Side-chain substitutions in a minibinder against a bacterial tautomerase family protein

The starting design is a helical minibinder of 68 residues that rests against its target, a bacterial tautomerase family protein, mainly through its third helix.

Target sequence: MPDILVEVRGSWLEGKQSEFLDAVHRGVVEALATPADEPLARLIEHAAANYAIPHAAGDRFTRIEIVLFQGRSLEAKRDLYQAIVRNLEVFGVPPGDIKVVLIEIPSENVGFRGGKAACDVDLGYSLKV

Starting design: SLEELIDSIVEAALGDASPELREAVRQETLRRAREEGAENYGPVHRIFRKTVREVRAEDAARRARRGR

Backbone model:
């Protein structure tokens, strides 16, 4: 964890979906203390009729939802938002068309590594920043 | 080793960044980590994050100055 969901409208990525997810994940690794393991990220390309976006937003509007453990500072979150904006620039996503939503949960609410609660596992990094 | 840890963080976070940015961050993160005695991932990553922010800010300031 963090767990990343990226939502876009239509199919404008045209074969760059993996690169796009990697770019988001690199921003997470840059801004948050987390193992540089395989990214846990998924992409939804909504059919255009199924996704209403802000009237001022362009065709490449991107919503990013990240589930993460509690404890990161506001400074780290600011770094995260800026890293994502920077990393998506090469895909033609205007900074104003990116919305990041963080869902912070306690580590007791995550089960992994053979059915262990995350609060019972040595994560190898500190959540406090 | 500390160098290997920093290399892995730089590759994972800044793999698409310029070689110049990656090397500047790598060297300064290593220097600061040694100065502070940081050897574990969390403390080293904290140093890395602050270092990246400062290096990027310095590059932006250099680009903004005339006569470079």
């Amino acid at each position: 964890m963090p767990d990343i969901l990226v939502e876009v409208r239509g199919s404008w990525l045209e074969g760059k979906q993996s690169e796009f997810l990697d770019a988001v994940h690199r921003g997470v690794v840059e801004a948050l203390a987390t193992p540089a393991d395989e990214p846990l990220a998924r992409l939804i390309e909504h059919a255009a009729a199924n996704y209403a976006i802000p009237h001022a937003a362009g065709d490449r509007f991107t919503r990013i939802e990240i589930v993460l453990f509690q404890g990161r500072s506001l400074e780290a979150k600011r770094d995260l938002y800026q890293a994502i904006v920077r990393n998506l620039e090469v895909f033609g996503v205007p900074p104003g068309d990116i919305k990041v939503v963080l869902i912070e949960i306690p580590s007791e609410n995550v089960g992994f590594r053979g059915g262990k609660a995350a609060c019972d596992v040595d994560l190898g990094y500190s959540l406090k920043v | 080793s500390l160098e290997e840890l920093i290399d892995s963080i730089v590759e994972a976070a800044l793999g698409d960044a310029s070689p110049e940015l990656r090397e500047a961050v790598r060297q300064e993160t290593l220097r600061r980590a040694r100065e502070e005695g940081a050897e574990n991932y969390g403390p080293v990553h904290r140093i890395f994050r602050k270092t990246v922010r400062e290096v990027r800010a310095e590059d932006a300031a250099r680009r903004a100055r005339r006569g470079r």

Along helix 3, binder Tyr41, His45, Phe48 and Val52 follow the target's Val29 to Thr34 segment, where a helix runs into a loop. Binder Arg49 and Arg53 form salt bridges with target Glu75 and Asp79, and binder Arg56 pairs with target Glu30. The end of binder helix 1 and the following loop meet target Arg26, Val29 and Glu30.

All structures and effects on binding here are computed with a model, not measured. Each variant is compared with the parent, the best design up to that point.

1. Problem: Binder loop residue Asp16 lies against target Arg26 and forms a salt bridge with it. What does D16L do? Solution: Predicted binding is improved, and this variant becomes the parent. Leu16 packs against target Ala23, Arg26 and Asn87, while binder His45 trades its contacts with target Leu32 for a hydrogen bond to the target's Glu30 backbone. The broader packing probably outweighs the lost salt bridge.

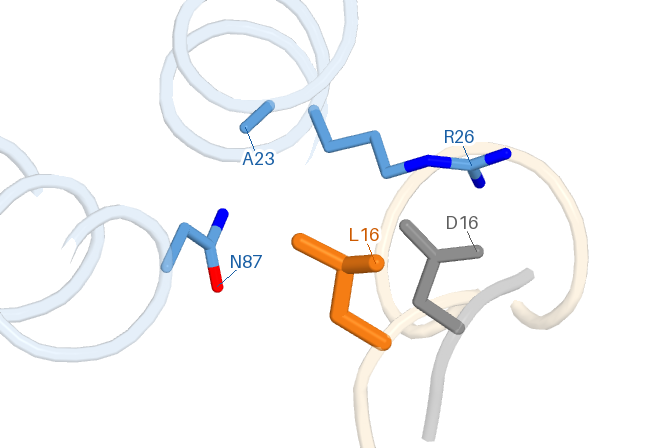
D16L beside target Ala23, Arg26 and Asn87, with the old side chain gray, the new one orange and target residues blue. Each close-up shows one of several predicted models, with close polar atoms joined by dashes; the text follows the consensus of the predictions, so the two can differ.

2. Problem: Arg46, on binder helix 3, makes no lasting contact with the target. Does R46E matter? Solution: It improves predicted binding and is carried forward. Glu46 has no steady partner either, but binder His45 returns from target Glu30 to Leu32, and binder Arg49 gains packing against target Glu75. The effect may be indirect, since contacts at position 46 do not explain it.

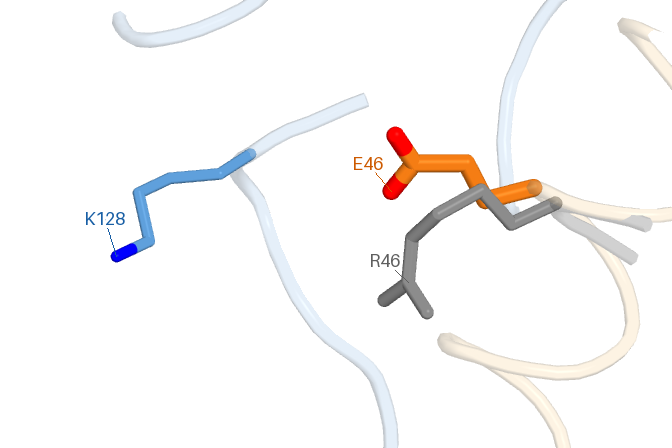
R46E, shown with target Lys128.

3. Problem: Binder His45 hydrogen-bonds to the backbone of target Val29 and Leu32 and nestles against Ala31, Leu32 and Ala33. How does H45F fare? Solution: Predicted binding is greatly reduced, so the parent stays. Phe45 touches target Val29 and Ala33 but makes no hydrogen bonds. Binder Tyr41 also loses its packing with target Ala33 and Thr34, as does binder Phe48 with target Glu30. The histidine's ring nitrogens likely satisfy backbone groups at the end of the target helix, which a phenyl ring cannot do.

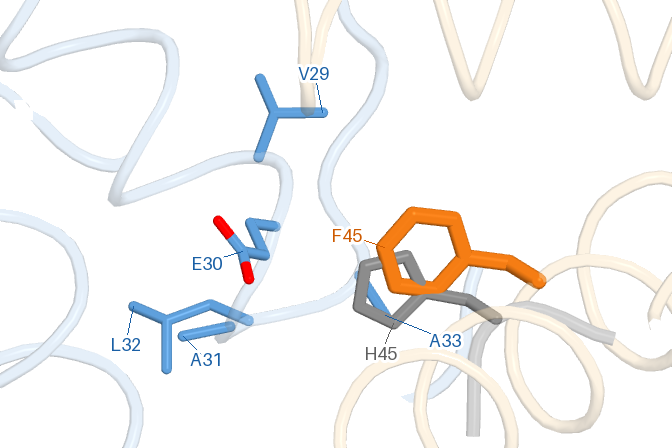
H45F with target Val29, Glu30, Ala31, Leu32 and Ala33.

4. Problem: Arg56, farther along binder helix 3, pairs with target Glu30 but also lies against the like-charged target Arg86. What follows from R56T? Solution: There is a large reduction in predicted binding, and Arg56 is retained. The variant cannot be placed reliably on the target. Short, neutral threonine cannot replace the salt bridge, which is presumably worth more than any relief from repulsion.

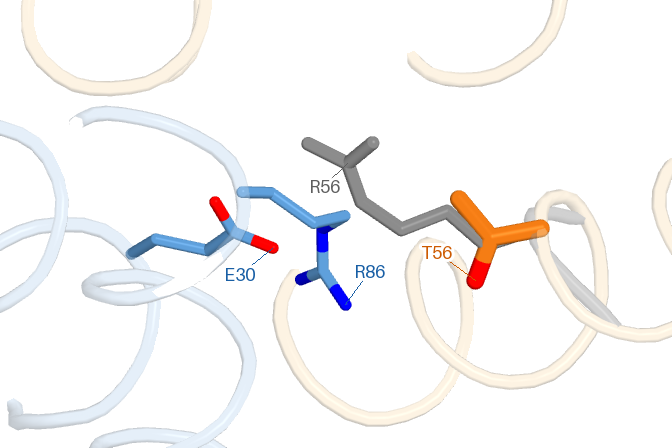
R56T laid onto the parent's pose, with target Glu30 and Arg86.

5. Problem: In binder helix 3, Phe48 rests on target Glu30, while Arg49 contacts target Ala31 and Ala76 and bridges to Glu75 and Asp79. What is the effect of F48Y/R49E? Solution: The pair sharply reduces predicted binding and is set aside. No dependable bound arrangement emerges. A glutamate facing two target carboxylates is a plausible cause, although its effect cannot be separated from that of the tyrosine.

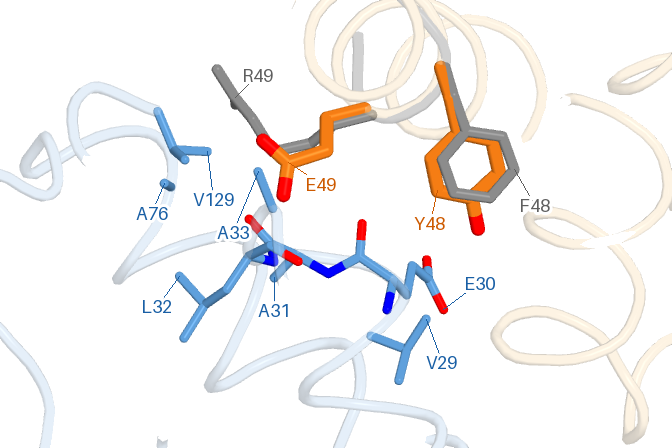
F48Y/R49E overlaid on the parent's pose, with target residues including Glu30, Ala31 and Ala76.

6. Problem: Gly15, in the binder loop after helix 1, only grazes target Arg26. How does G15D compare with the parent? Solution: Predicted binding is much reduced, and glycine stays. The binder's placement becomes uncertain, so no new salt bridge can be claimed. The loop may need a backbone shape that glycine adopts easily, or it may lack room for a side chain.

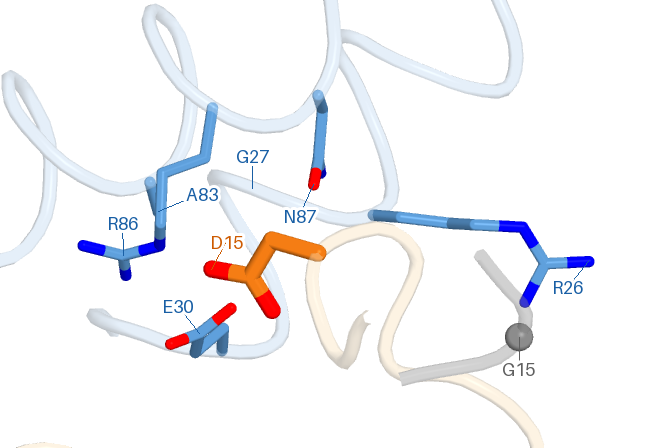
G15D on the parent's pose, with target Arg26, Gly27, Glu30, Ala83, Arg86 and Asn87.

7. Problem: Val52 of binder helix 3 sits against target Glu30. What happens with V52H? Solution: This variant has reduced predicted binding and is not kept. His52 maintains the packing and adds a hydrogen bond to target Glu30. However, binder Leu14 loses contact with that glutamate, and binder His45 shifts from target Leu32 to the Glu30 backbone. The larger ring seems to disturb its neighbors at a cost that the new bond does not repay.

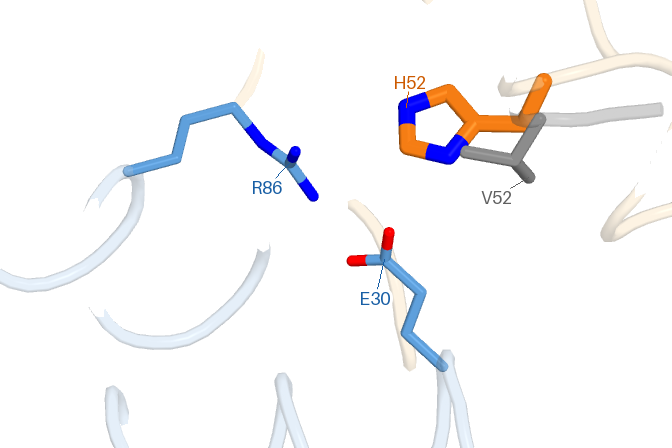
V52H near target Glu30 and Arg86.

8. Problem: Binder Arg53, also in helix 3, leans on target Glu75 and forms salt bridges with it and Asp79. What does R53K do? Solution: Predicted binding is essentially unchanged, and the parent keeps arginine. Lys53 preserves both salt bridges and packs against target Asp79, while binder Arg49 loses packing with target Ala76 and Asp79. Positive charge appears to matter more at position 53 than the group that carries it.

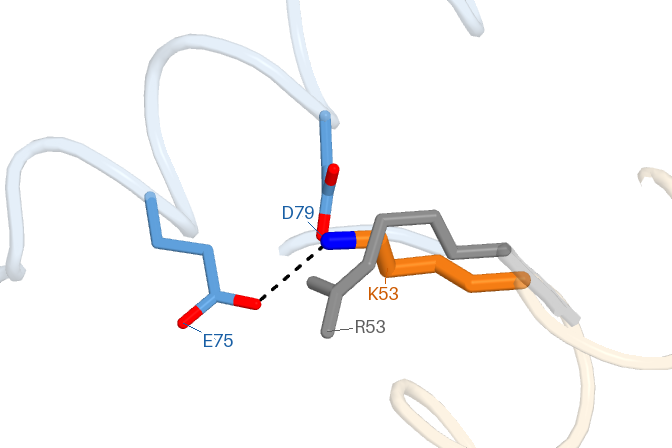
R53K with target Glu75 and Asp79.

9. Problem: Lys50 on binder helix 3 makes only a glancing contact with target Glu75. Where does K50M leave the design? Solution: It leaves predicted binding greatly reduced, so Lys50 remains. The model offers no trustworthy pose, and so faint a contact does not explain so large a change. The lysine may contribute longer-range attraction to the target's acidic patch.

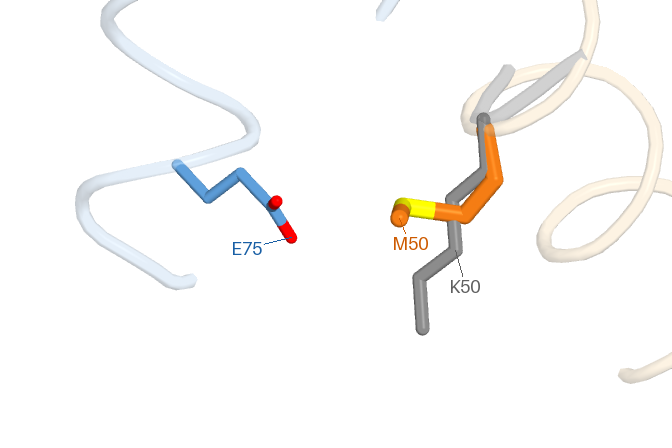
K50M superimposed on the parent's pose, with target Glu75.

10. Problem: Glu11 in binder helix 1 hydrogen-bonds through its backbone to target Arg26, and binder Val52 contacts target Glu30. How does E11V/V52A fare? Solution: Together the substitutions improve predicted binding, and both enter the parent. Val11 keeps the backbone bond, while Ala52 now just brushes target Glu30. These contacts do not account for the gain, and neither substitution can be credited alone. Less crowding at position 52 would fit the V52H result, but remains a conjecture.

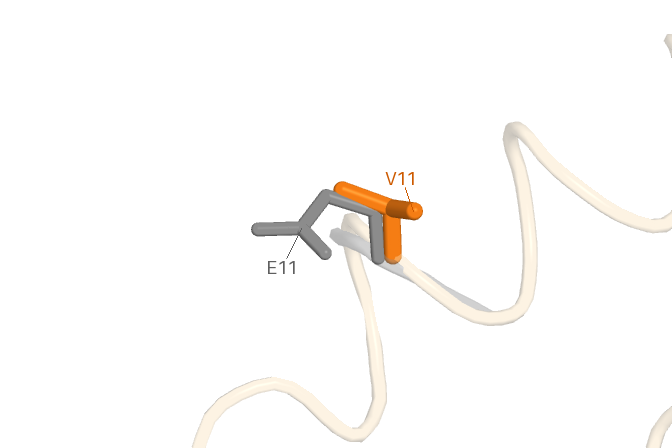
E11V, with no target residue close enough to be drawn.

11. Problem: Ala13, at the end of binder helix 1, touches target Val29 and Glu30. What comes of A13H? Solution: Predicted binding is strongly reduced, and alanine is kept. The modelled complex is too uncertain to show new contacts. Probably a methyl group fits against the target helix where an imidazole ring would force the chains apart.

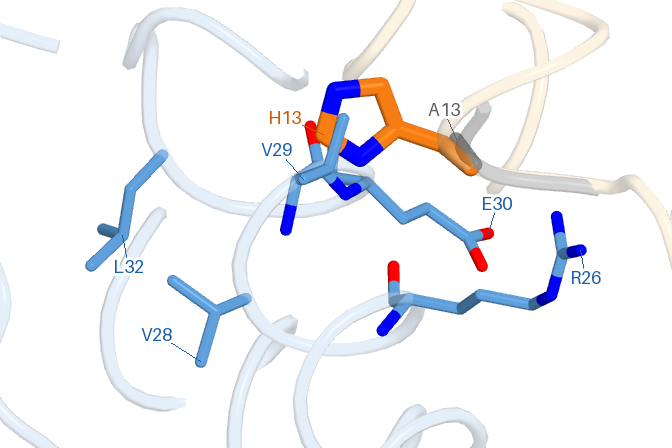
A13H laid onto the parent's pose, with target Arg26, Val28, Val29, Glu30 and Leu32.

12. Problem: Binder Arg49 lies against target Ala31, Glu75, Ala76 and Asp79, forming salt bridges with both acids. What is the effect of R49K? Solution: Although the charge is conserved, predicted binding is greatly reduced, and Arg49 stays. No convincing pose is found. In contrast to position 53, this site seems to need arginine's reach and its flat guanidinium group, which can pack while donating several hydrogen bonds.

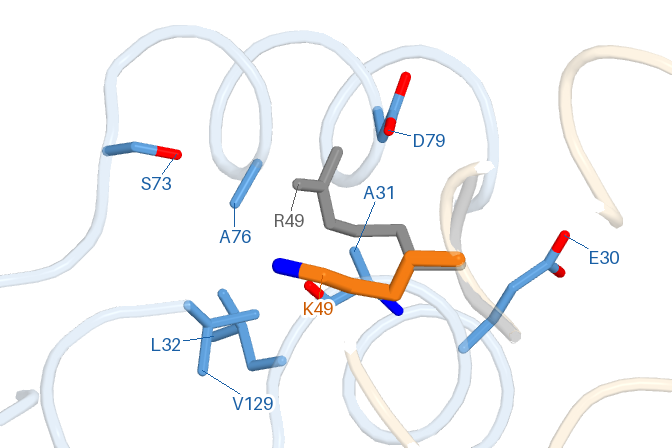
R49K on the parent's pose, with target residues including Ala31, Ser73, Ala76 and Asp79.

13. Problem: Binder Ala13 contacts target Val29 and Glu30, and the adjoining binder loop residue Leu14 also rests on that glutamate. What does A13K/L14N do? Solution: A steep reduction in predicted binding follows, and neither substitution is kept. Where the binder would sit is unclear. Lysine may be too large for position 13, as histidine seemed to be, and asparagine may forfeit the leucine's nonpolar packing, but their shares are unknown.

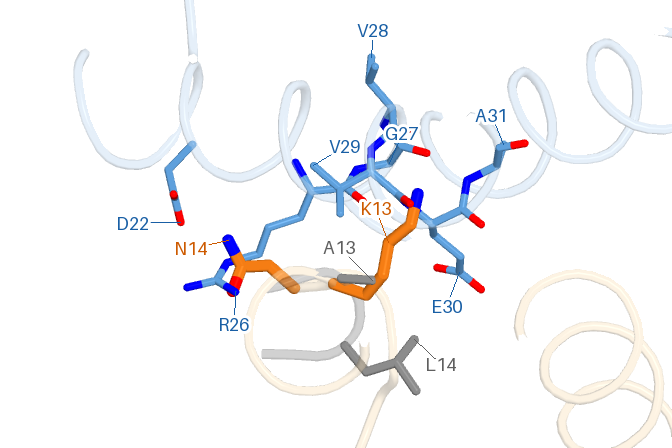
A13K/L14N overlaid on the parent's pose, with target residues including Arg26, Val29 and Glu30.

14. Problem: Gly42, early in binder helix 3, scarcely reaches target Ser126. How does G42S compare? Solution: Predicted binding stays about the same, so the parent stands. Ser42 packs against target Ser126 and hydrogen-bonds to its backbone. A bond to this target loop may simply replace one with water, leaving little net gain.

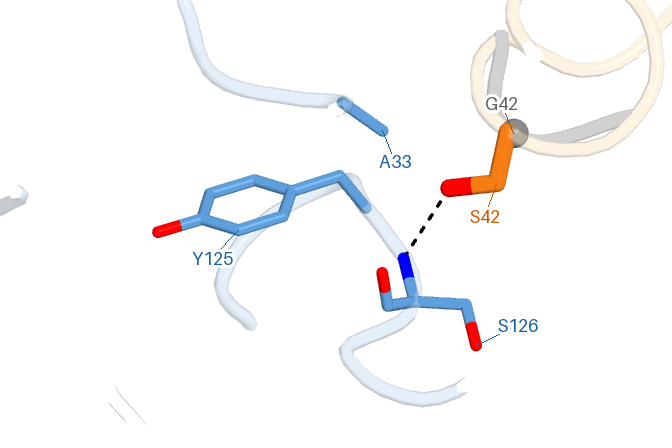
G42S with target Ala33, Tyr125 and Ser126.

15. Problem: In the current parent, binder Glu46 lies near the like-charged target Glu75, while binder Arg53 bridges to target Glu75 and Asp79. What results from E46W/R53E? Solution: Predicted binding is severely reduced, and the pair is dropped. The variant has no well-defined position on the target. Charge reversal at position 53 probably turns attraction into repulsion, consistent with lysine being tolerated there, though the bulky tryptophan could also contribute.

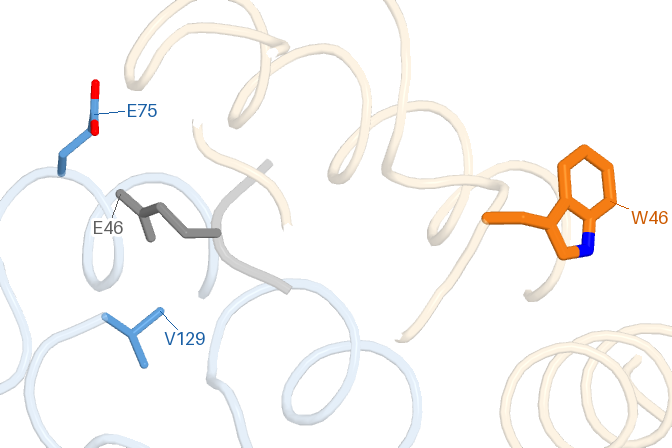
E46W, with the variant laid onto the parent's pose, beside target Glu75 and Val129.

16. Problem: Binder Tyr41 packs against target Ala33, Thr34 and Tyr125 and hydrogen-bonds to the Thr34 backbone. What happens with Y41R? Solution: The substitution greatly reduces predicted binding and is not adopted. Arg41 merely skims target Gly124, and binder Leu14 and His45 lose packing with target Glu30 and Leu32, respectively. Binder Glu46 also ceases to lie near target Glu75. Tyrosine's rigid ring and hydroxyl likely anchor this end of the helix in a way that flexible arginine cannot.

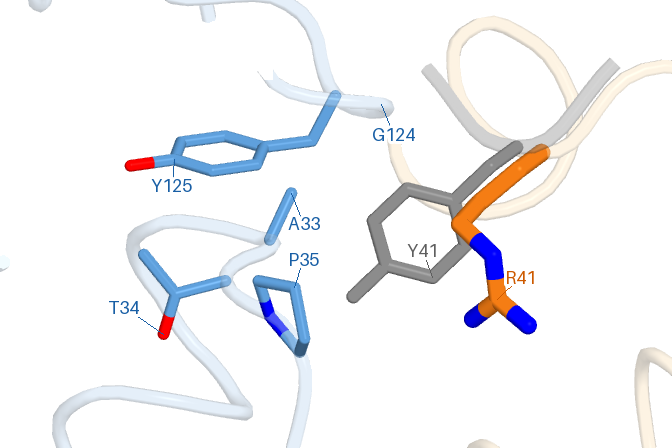
Y41R among target Ala33, Thr34, Pro35, Gly124 and Tyr125.

The best design of the series is variant 10, which carries E11V/D16L/R46E/V52A. Its predicted binding is greatly improved over the start, and its interface is modelled with confidence.

Final design: SLEELIDSIVVAALGLASPELREAVRQETLRRAREEGAENYGPVHEIFRKTAREVRAEDAARRARRGR

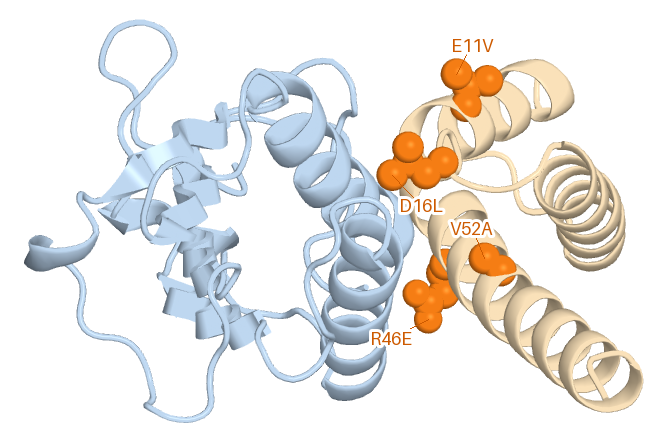
The whole final complex, with the target pale blue, the binder pale orange and the side chains that differ from the start as orange spheres.

The predictions favor a binder that meets the target's acidic residues with positive charge. Facing target Glu75 and Asp79, binder position 49 favors arginine specifically, position 53 accepts arginine or lysine, and position 50 prefers lysine to methionine. Binder Arg56 supplies the partner for target Glu30. Along the target's Val29 to Thr34 segment, the favored side chains are rings that both pack and hydrogen-bond to the backbone, namely binder Tyr41 and His45.

Around the end of binder helix 1, the predictions favor small residues at 13 and 15 and leucine at 16, while binder Leu14 and Phe48, neither varied alone, cover target Glu30. Glutamate is preferred to arginine at binder position 46, and Val11 and Ala52 are supported only as a pair. The changes to avoid in the binder are removing or reversing the positive charges at 49, 50, 53 and 56, adding bulk at 13, 15 or 52, and giving up the polar rings at 41 and 45. An extra hydrogen bond is not in itself enough to improve predicted binding.